# Reading an antibody interface with Bartonella TrbH, replacement by replacement

The target is TrbH, a conjugal transfer protein from Bartonella. The modelled site lies mainly on its beta strands, which offer a mix of aromatic, aliphatic and charged side chains, and extends into nearby loops. The binder is an antibody Fv.

Target sequence: MLKYLLLPPLVLTAGCVSMNGNSSSYVDQNVTTNAAKLIANDFVRNLKKPLPPATTTLIIKKNNTADNFTPLFIDLLRRNGYNVIYTDQPQKQQNMGVTLTYRIAPMDKGIMSVVYYDEAGATRYYIRTYNR

Starting binder: VH: QVQLVQSGAEVKKPGASVKVSCKASGYNPPKSFLHWVRQAPGQGLEWMGYIYIIADVIKYHQNFKDRVTMTRDTSISTAYMELSRLRSDDTAVYYCARARVKRGLVSEFDYWGQGTTVTVSS VL: DIVMSQSPSSLSASVGDRVTITCKSSQSLYNSRYKINLLAWYQQKPGKSPKLLIYWASTRASGVPDRFSGSGSGTDFTLTISSLQPEDFATYYCQQNLGGFTFGQGTKLEIK

The predicted pose of the binder on its target:
Amino acid sequence: MLKYLLLPPLVLTAGCVSMNGNSSSYVDQNVTTNAAKLIANDFVRNLKKPLPPATTTLIIKKNNTADNFTPLFIDLLRRNGYNVIYTDQPQKQQNMGVTLTYRIAPMDKGIMSVVYYDEAGATRYYIRTYNR
Amino acid sequence: QVQLVQSGAEVKKPGASVKVSCKASGYNPPKSFLHWVRQAPGQGLEWMGYIYIIADVIKYHQNFKDRVTMTRDTSISTAYMELSRLRSDDTAVYYCARARVKRGLVSEFDYWGQGTTVTVSS
Amino acid sequence: DIVMSQSPSSLSASVGDRVTITCKSSQSLYNSRYKINLLAWYQQKPGKSPKLLIYWASTRASGVPDRFSGSGSGTDFTLTISSLQPEDFATYYCQQNLGGFTFGQGTKLEIK
Repeated sequence: MLKYLLLPPLVLTAGCVSMNGNSSSYVDQNVTTNAAKLIANDFVRNLKKPLPPATTTLIIKKNNTADNFTPLFIDLLRRNGYNVIYTDQPQKQQNMGVTLTYRIAPMDKGIMSVVYYDEAGATRYYIRTYNR
Repeated sequence: QVQLVQSGAEVKKPGASVKVSCKASGYNPPKSFLHWVRQAPGQGLEWMGYIYIIADVIKYHQNFKDRVTMTRDTSISTAYMELSRLRSDDTAVYYCARARVKRGLVSEFDYWGQGTTVTVSS
Repeated sequence: DIVMSQSPSSLSASVGDRVTITCKSSQSLYNSRYKINLLAWYQQKPGKSPKLLIYWASTRASGVPDRFSGSGSGTDFTLTISSLQPEDFATYYCQQNLGGFTFGQGTKLEIK
């Protein structure tokens, strides 16, 4: 059963915006393997249209903290045809692809998931909540 | 309904810092971004940045990136904007404003706080 | 940044007048995928915070009277007040929502 933000993700290639962000990917330690599978599949399903696998290289920053989501998400992205660069220095790779940032965090009555990326100066967001 | 209530007026000396708070009620965190906008006396509106409170996603305008810090305390539904190394031209009314995500983009500002006057004496 | 230019800077008008304020952007605000223009209009009265009037160039926000309308596409946009009321004397701002959220410099509407 789903209650969530209804928002179709849209890619706008509107370059020229110079914004400075301070966020990195985060996965809550209490995310279960089953929740991770659900969220990863949902992200891939909703990223395919704005970021077509055949023409998109994705960059994911390496995280030294183990979590139940990141390895599964990378595997699922690759299985869906994405080129995925997994690196501890994503800024050195930024001209080779689109850097994905994601956060999976508890909220009052469940889990919030967000994945976002910058493309041509605009930031695109896909946000979903999962109620208990 | 969404309400955004800001902290009271501040008087500061050049070189100091100011921290303005914005408490939200009726707020729908999964859909909502909190923006900070300032307005110098007799001047227009200047966007400073936003925070997506529930996920701690932050973007700053380039002009403020070295001096502004945006934070939040989700337990009391409050966001903060701190501006450091104040100058006399930082004298302004500082607003928080809510936006949502529409069509994958951060939207227009549909609710605004009442504003916080910050005066930096030179 | 996307530069937003409003005209006029100020305007004197009487109750009942039709008022037009224009806004130009340094690049197109049109989103072809969703067929929307990422432009908003705000009203600000002295001592008060801004209030959203129009979004997506032509959609009135909830509770905004029918006398306010927005039009335009791409780089050229217009806010129209069809019959000015006493409460409409304020400063009006356009804003692009494509990226960086830049405002126009404002148009002050004063009673004649």

Nothing here comes from measurement: the structures and the effects on binding are all computed. Numbering is sequential along each chain, with binder residues labelled heavy or light. Each design is compared with the parent, meaning the best design so far.

## Design 1: heavy Phe33Tyr

The heavy Phe33Tyr variant is expected to bind TrbH far less tightly than the parent. In the parent, this CDR-H1 phenylalanine rests against target Tyr125 and Ile127. Tyrosine adds only a hydroxyl, yet the variant cannot be placed reliably on the target. My inference is that this spot has little tolerance for extra length or polarity. Phenylalanine stays.

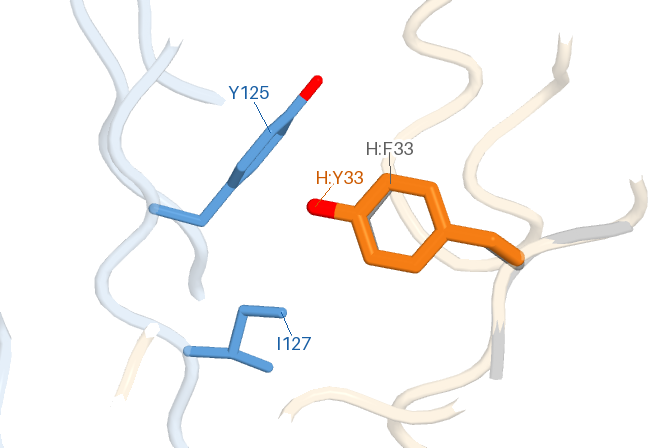
Heavy Phe33Tyr is overlaid on the parent's pose, with the old side chain gray, the new one orange, and target Tyr125 and Ile127 blue. In every panel, a dashed line is a polar contact in that particular model; the discussion ignores those that don't recur across predictions.

## Design 2: heavy Ala55Leu

For the heavy Ala55Leu variant, predicted affinity rises sharply. The alanine, in CDR-H2, makes a backbone hydrogen bond to target Arg103 and touches target Met112. Leucine keeps both contacts and adds packing against target Arg103, Ser113 and Val114.

The larger aliphatic group probably covers strand surface that a methyl cannot reach. The binder also shifts, and heavy Lys31 now meets target Ile127. This design becomes the parent.

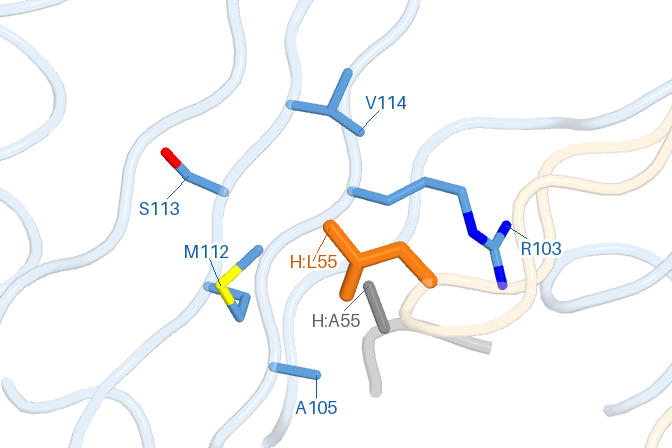
Heavy Ala55Leu is shown with target Arg103, Met112, Ser113 and Val114.

## Design 3: heavy Val106Gln and light Gly99Asn

With heavy Val106Gln and light Gly99Asn, the binder is predicted to bind TrbH more readily. In CDR-H3, glutamine preserves valine's packing against target Tyr125 and adds a hydrogen bond to it. Light position 99, in CDR-L3, only grazes target Gly121 before and after.

The pose moves, and heavy Phe33 loses contact with target Ile127. The new hydrogen bond is a plausible contributor, but the pair does not isolate either replacement. Both are carried forward.

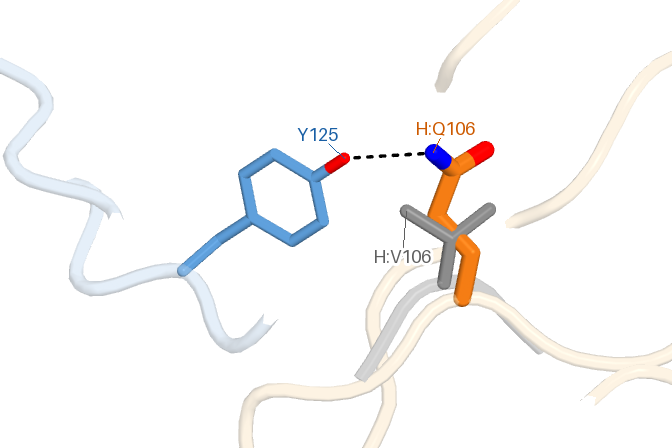
Heavy Val106Gln appears beside target Tyr125.

## Design 4: heavy Ile58Met

The heavy Ile58Met change greatly decreases the binder's computed affinity. In the parent, this CDR-H2 isoleucine lies against target loop residues Gly21 and Asn22. With methionine, no dependable binding mode emerges. A beta-branched side chain may steady this stretch better than a long, flexible one, although the contacts cannot confirm that. Isoleucine is retained.

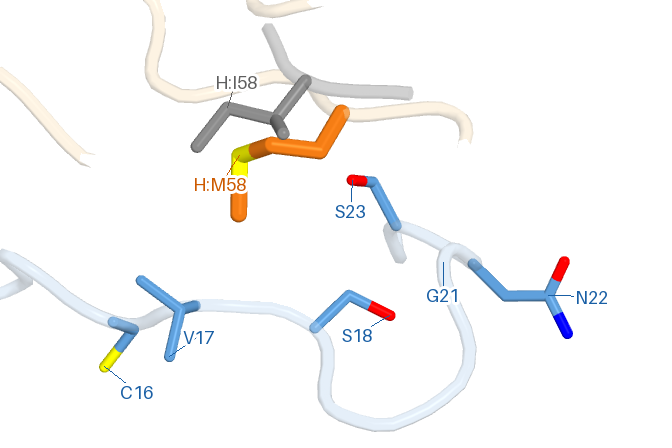
Heavy Ile58Met is drawn with target loop residues including Gly21, Asn22 and Ser23.

## Design 5: heavy Phe33Leu and light Arg33Trp

If I had to sum up the prediction for heavy Phe33Leu with light Arg33Trp, it'd be "much worse". In the parent, heavy Phe33 sits against target Tyr125. Light Arg33, in CDR-L1, contacts target Pro50 and lies near the like charge of target Arg124.

The variant's placement is too uncertain to show new contacts. Losing an aromatic partner for target Tyr125 could be responsible, as could the bulky indole in CDR-L1. Neither replacement is kept.

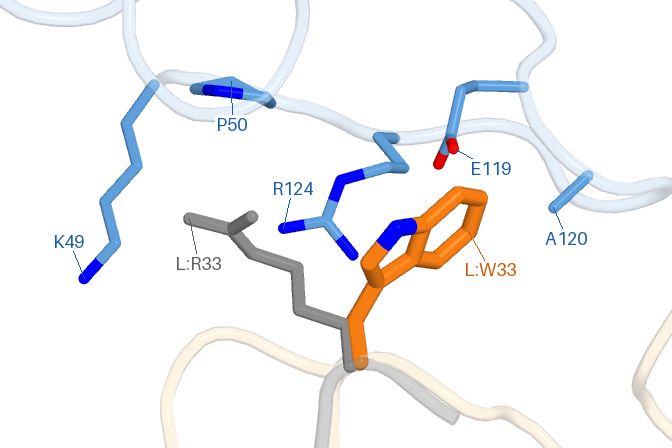
Light Arg33Trp is overlaid on the parent's pose near target Pro50, Glu119 and Arg124.

## Design 6: heavy Tyr50Asn and light Arg33Ser

Heavy Tyr50Asn and light Arg33Ser together yield a binder predicted to be about equivalent to the parent. Heavy Tyr50, in CDR-H2, hydrogen bonds to target Tyr125, whereas the shorter asparagine finds no lasting contact. Light Ser33 gives up arginine's packing against target Pro50 and only brushes target Glu119 and Arg124.

Relief of charge repulsion near target Arg124 may offset these losses, or the lost contacts may simply be worth little. The parent is unchanged.

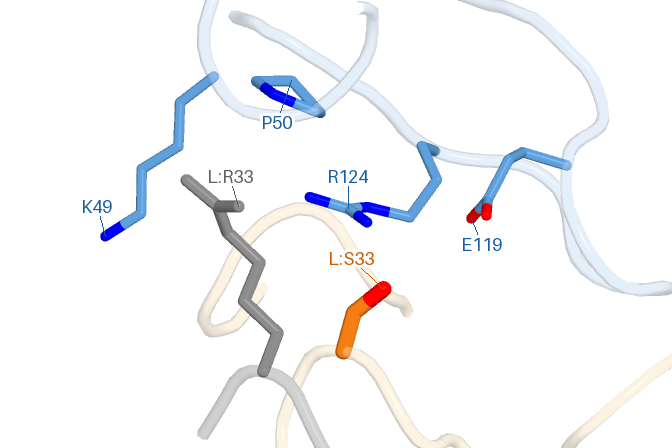
Light Arg33Ser is shown with target Lys49, Pro50, Glu119 and Arg124.

## Design 7: heavy Arg103Gly and heavy Gly104Arg

The variant with heavy Arg103Gly and Gly104Arg is expected to bind much less tightly than the parent. These replacements swap neighbours in CDR-H3. Heavy Arg103 hardly reaches target Arg124, but heavy Gly104 pairs its backbone with that of target Tyr125.

After the swap, the model gives no trustworthy pose. Moving the glycine could reshape the loop, and the relocated positive charge could be repelled by target Arg124. The two effects cannot be separated, and the swap is dropped.

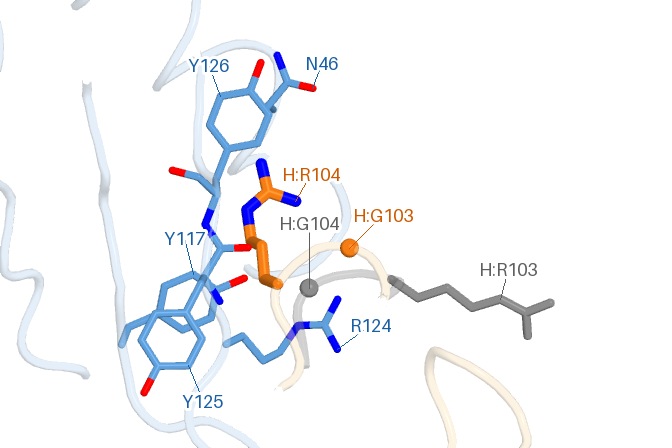
Heavy Arg103Gly and Gly104Arg are overlaid on the parent's pose beside target Arg124, Tyr125 and Tyr126.

## Design 8: heavy Gly104Asn

For heavy Gly104Asn, predicted affinity stays about level. The backbone hydrogen bond with target Tyr125 survives, and the new side chain leans on that residue without evident benefit. This position therefore seems not to require glycine, so merely gaining a side chain here is unlikely to explain design 7. The parent keeps its glycine.

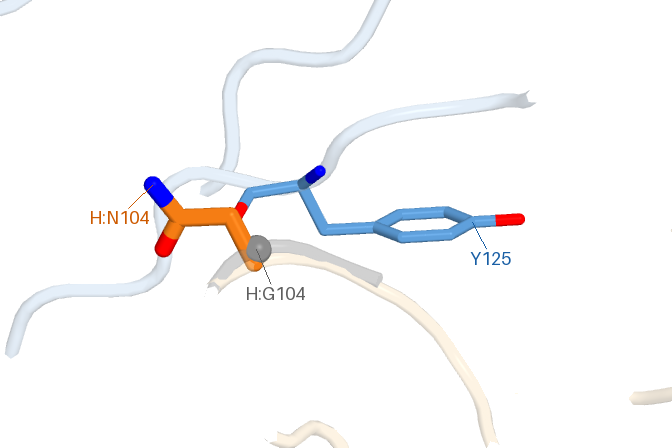
Heavy Gly104Asn is drawn next to target Tyr125.

## Design 9: light Asn31Asp

Carrying light Asn31Asp, the binder is predicted to engage TrbH more readily. The CDR-L1 asparagine makes only glancing contact with target Arg124. Aspartate has nearly the same shape but is negatively charged, and it forms a salt bridge with that arginine.

Light Tyr34 loses its hydrogen bond to target Arg124, so the charge pairing apparently more than repays that loss. This design becomes the parent.

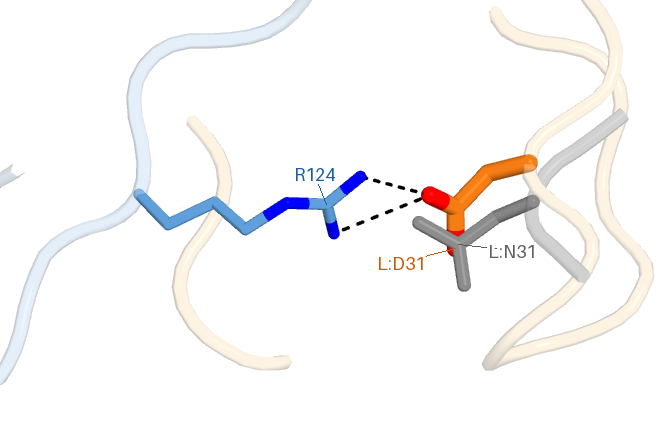
Light Asn31Asp appears with target Arg124.

## Design 10: heavy Ile54Leu

The heavy Ile54Leu change leaves the binder's computed affinity essentially unaltered. Either isomer at this CDR-H2 position nestles against target Met112. A flexible methionine can presumably accommodate both branching patterns, and the amount of hydrocarbon is the same. Isoleucine stays.

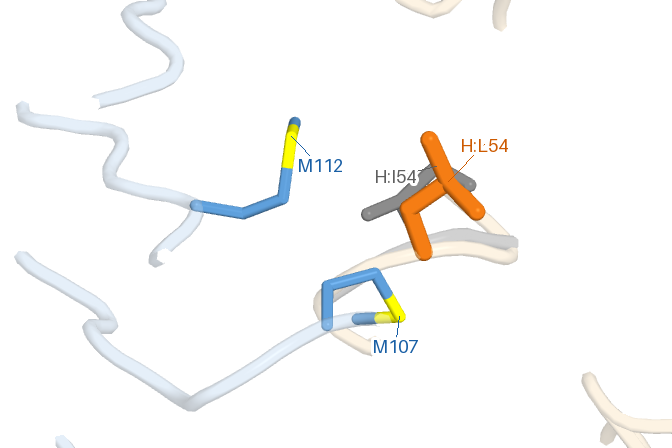
Heavy Ile54Leu is shown beside target Met107 and Met112.

## Design 11: heavy Val57Ile

In a word, the prediction for heavy Val57Ile is neutral. The CDR-H2 valine contacts target Tyr116, and isoleucine also reaches target Arg103 and Val114. The binder shifts, with heavy Val101 now touching target Ile127. The contacts alone do not explain why this extra packing earns nothing. Valine is retained.

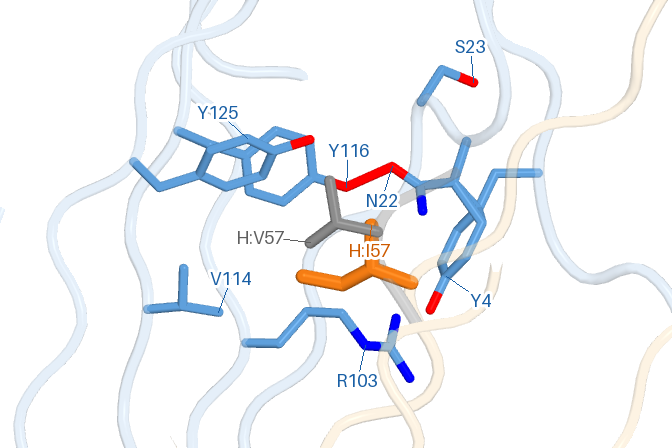
Heavy Val57Ile is drawn among target residues including Arg103, Val114 and Tyr116.

## Design 12: heavy Asp56Ala

Heavy Asp56Ala yields a binder modelled as roughly equal to the parent. This CDR-H2 position loses its packing against target Cys16 but keeps a backbone hydrogen bond to target Ser23, which needs no carboxylate.

Elsewhere, heavy Leu55 gains contact with target Ala105, and heavy Tyr60 gains a backbone hydrogen bond to target Asn22. The acidic side chain looks dispensable, but removing it offers no advantage, so the parent stands.

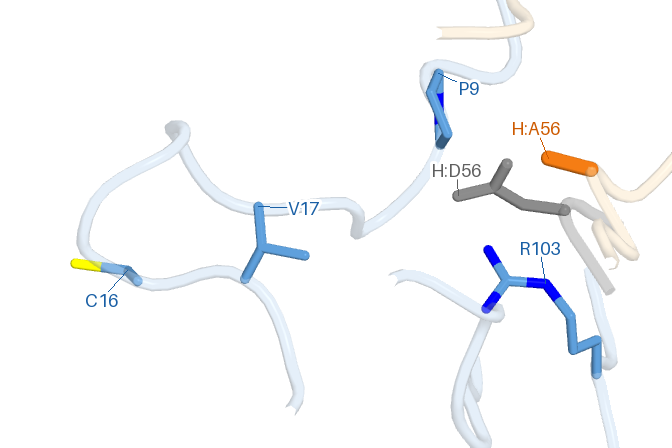
Heavy Asp56Ala appears with target Pro9, Cys16, Val17 and Arg103.

## Design 13: heavy Tyr50Trp

The heavy Tyr50Trp variant is expected to bind far less tightly than the parent. Tyrosine's hydrogen bond to target Tyr125 gives way to a complex with no clearly defined arrangement. Design 6 loses that bond at no net cost, albeit alongside another replacement, so I suspect the indole's bulk more than the missing hydroxyl. Tyrosine stays.

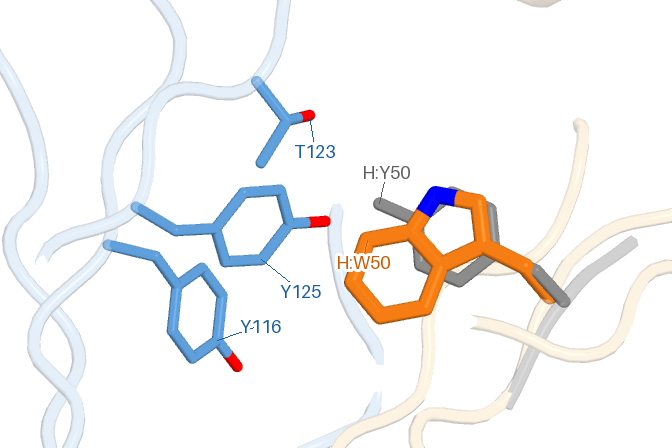
Heavy Tyr50Trp is shown with target Tyr116, Thr123 and Tyr125.

## Design 14: heavy Leu55Trp and light Leu98Tyr

For heavy Leu55Trp with light Leu98Tyr, predicted affinity falls steeply. Tryptophan still contacts target Arg103, Met112 and Val114 and adds target Ile104 and Ala105. However, it loses leucine's contact with target Ser113 and the backbone hydrogen bond to target Arg103. In CDR-L3, leucine's packing against target Gly121 becomes a faint tyrosine contact with target Ala122.

As the pose moves, heavy Tyr52 leaves target Ile127, and light Arg33 loses a hydrogen bond to the backbone of target Pro50. Meanwhile, heavy Val101 meets target Ile127 and light Asn99 settles against target Gly121. Either larger ring might push the binder out of register, and neither is kept.

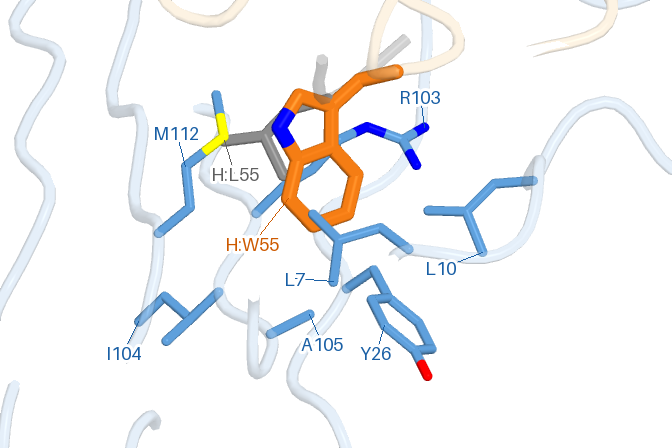
Heavy Leu55Trp is drawn with target residues including Arg103, Ile104, Ala105 and Met112.

## Design 15: heavy Phe33Glu and heavy Tyr50Pro

With heavy Phe33Glu and Tyr50Pro, the binder is predicted to bind much less readily. Both parent residues engage target Tyr125, phenylalanine by packing and tyrosine by a hydrogen bond. The variant has no credible docking position. Glutamate brings charge to a nonpolar contact and proline may distort the backbone, so either could be responsible. The parent is retained.

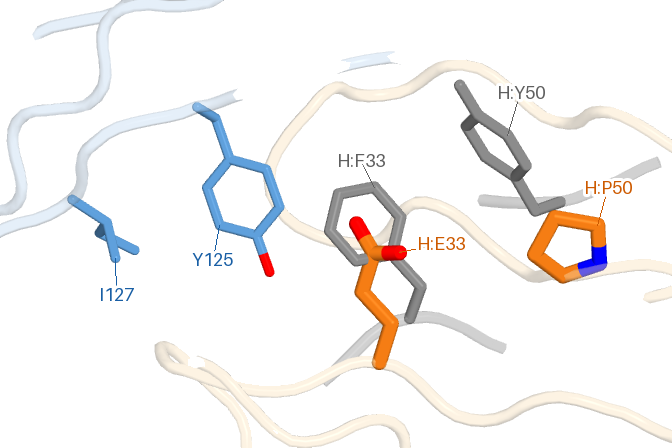
Heavy Phe33Glu and Tyr50Pro appear beside target Tyr125 and Ile127.

## Design 16: light Asn99Asp

The light Asn99Asp change does not appreciably alter computed affinity. The pose shifts, but both residues merely skim target Gly121. The chemistry is the same as in design 9, except that this carboxylate finds no positive partner on the target, which probably explains the difference. Asparagine stays.

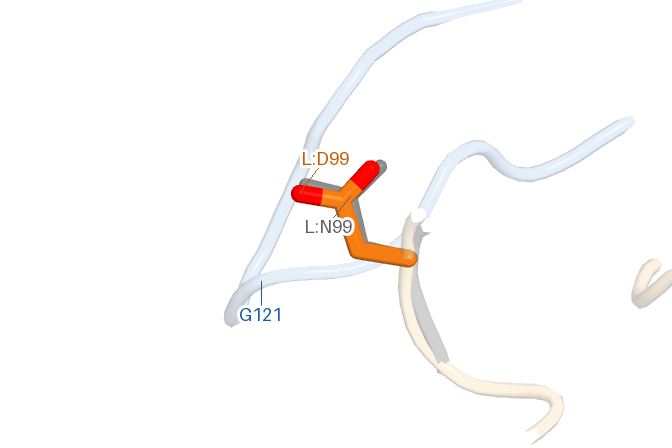
Light Asn99Asp is shown near target Gly121.

## What TrbH wants from a binder

The best overall is design 9, predicted to bind far better than the start. It carries heavy Ala55Leu and Val106Gln with light Asn31Asp and Gly99Asn.

Final binder: VH: QVQLVQSGAEVKKPGASVKVSCKASGYNPPKSFLHWVRQAPGQGLEWMGYIYIILDVIKYHQNFKDRVTMTRDTSISTAYMELSRLRSDDTAVYYCARARVKRGLQSEFDYWGQGTTVTVSS VL: DIVMSQSPSSLSASVGDRVTITCKSSQSLYDSRYKINLLAWYQQKPGKSPKLLIYWASTRASGVPDRFSGSGSGTDFTLTISSLQPEDFATYYCQQNLNGFTFGQGTKLEIK

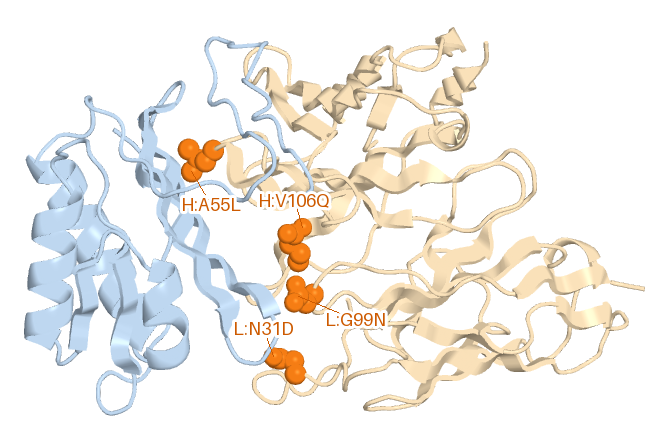
The whole final complex shows the target in pale blue, the binder in pale orange, and side chains that differ from the start as orange spheres.

The predictions favor a binder that surrounds target Tyr125, with phenylalanine at heavy 33 and backbone pairing from heavy 104. Glutamine at heavy 106 adds a hydrogen bond there, though its gain is seen only together with light Gly99Asn. They also favor a medium-sized aliphatic residue, leucine, at heavy 55 against target Met112 and Val114, and an acidic residue at light 31 facing target Arg124.

There is some latitude at heavy 54, 56, 57 and 104 and at light 99, where modest replacements leave predicted binding level.

The predictions argue against tyrosine at heavy 33, tryptophan at heavy 50 and methionine at heavy 58. On the less specific evidence of paired replacements, they also discourage removing the ring at heavy 33, swapping heavy 103 and 104, and placing large aromatics at heavy 55 and light 98.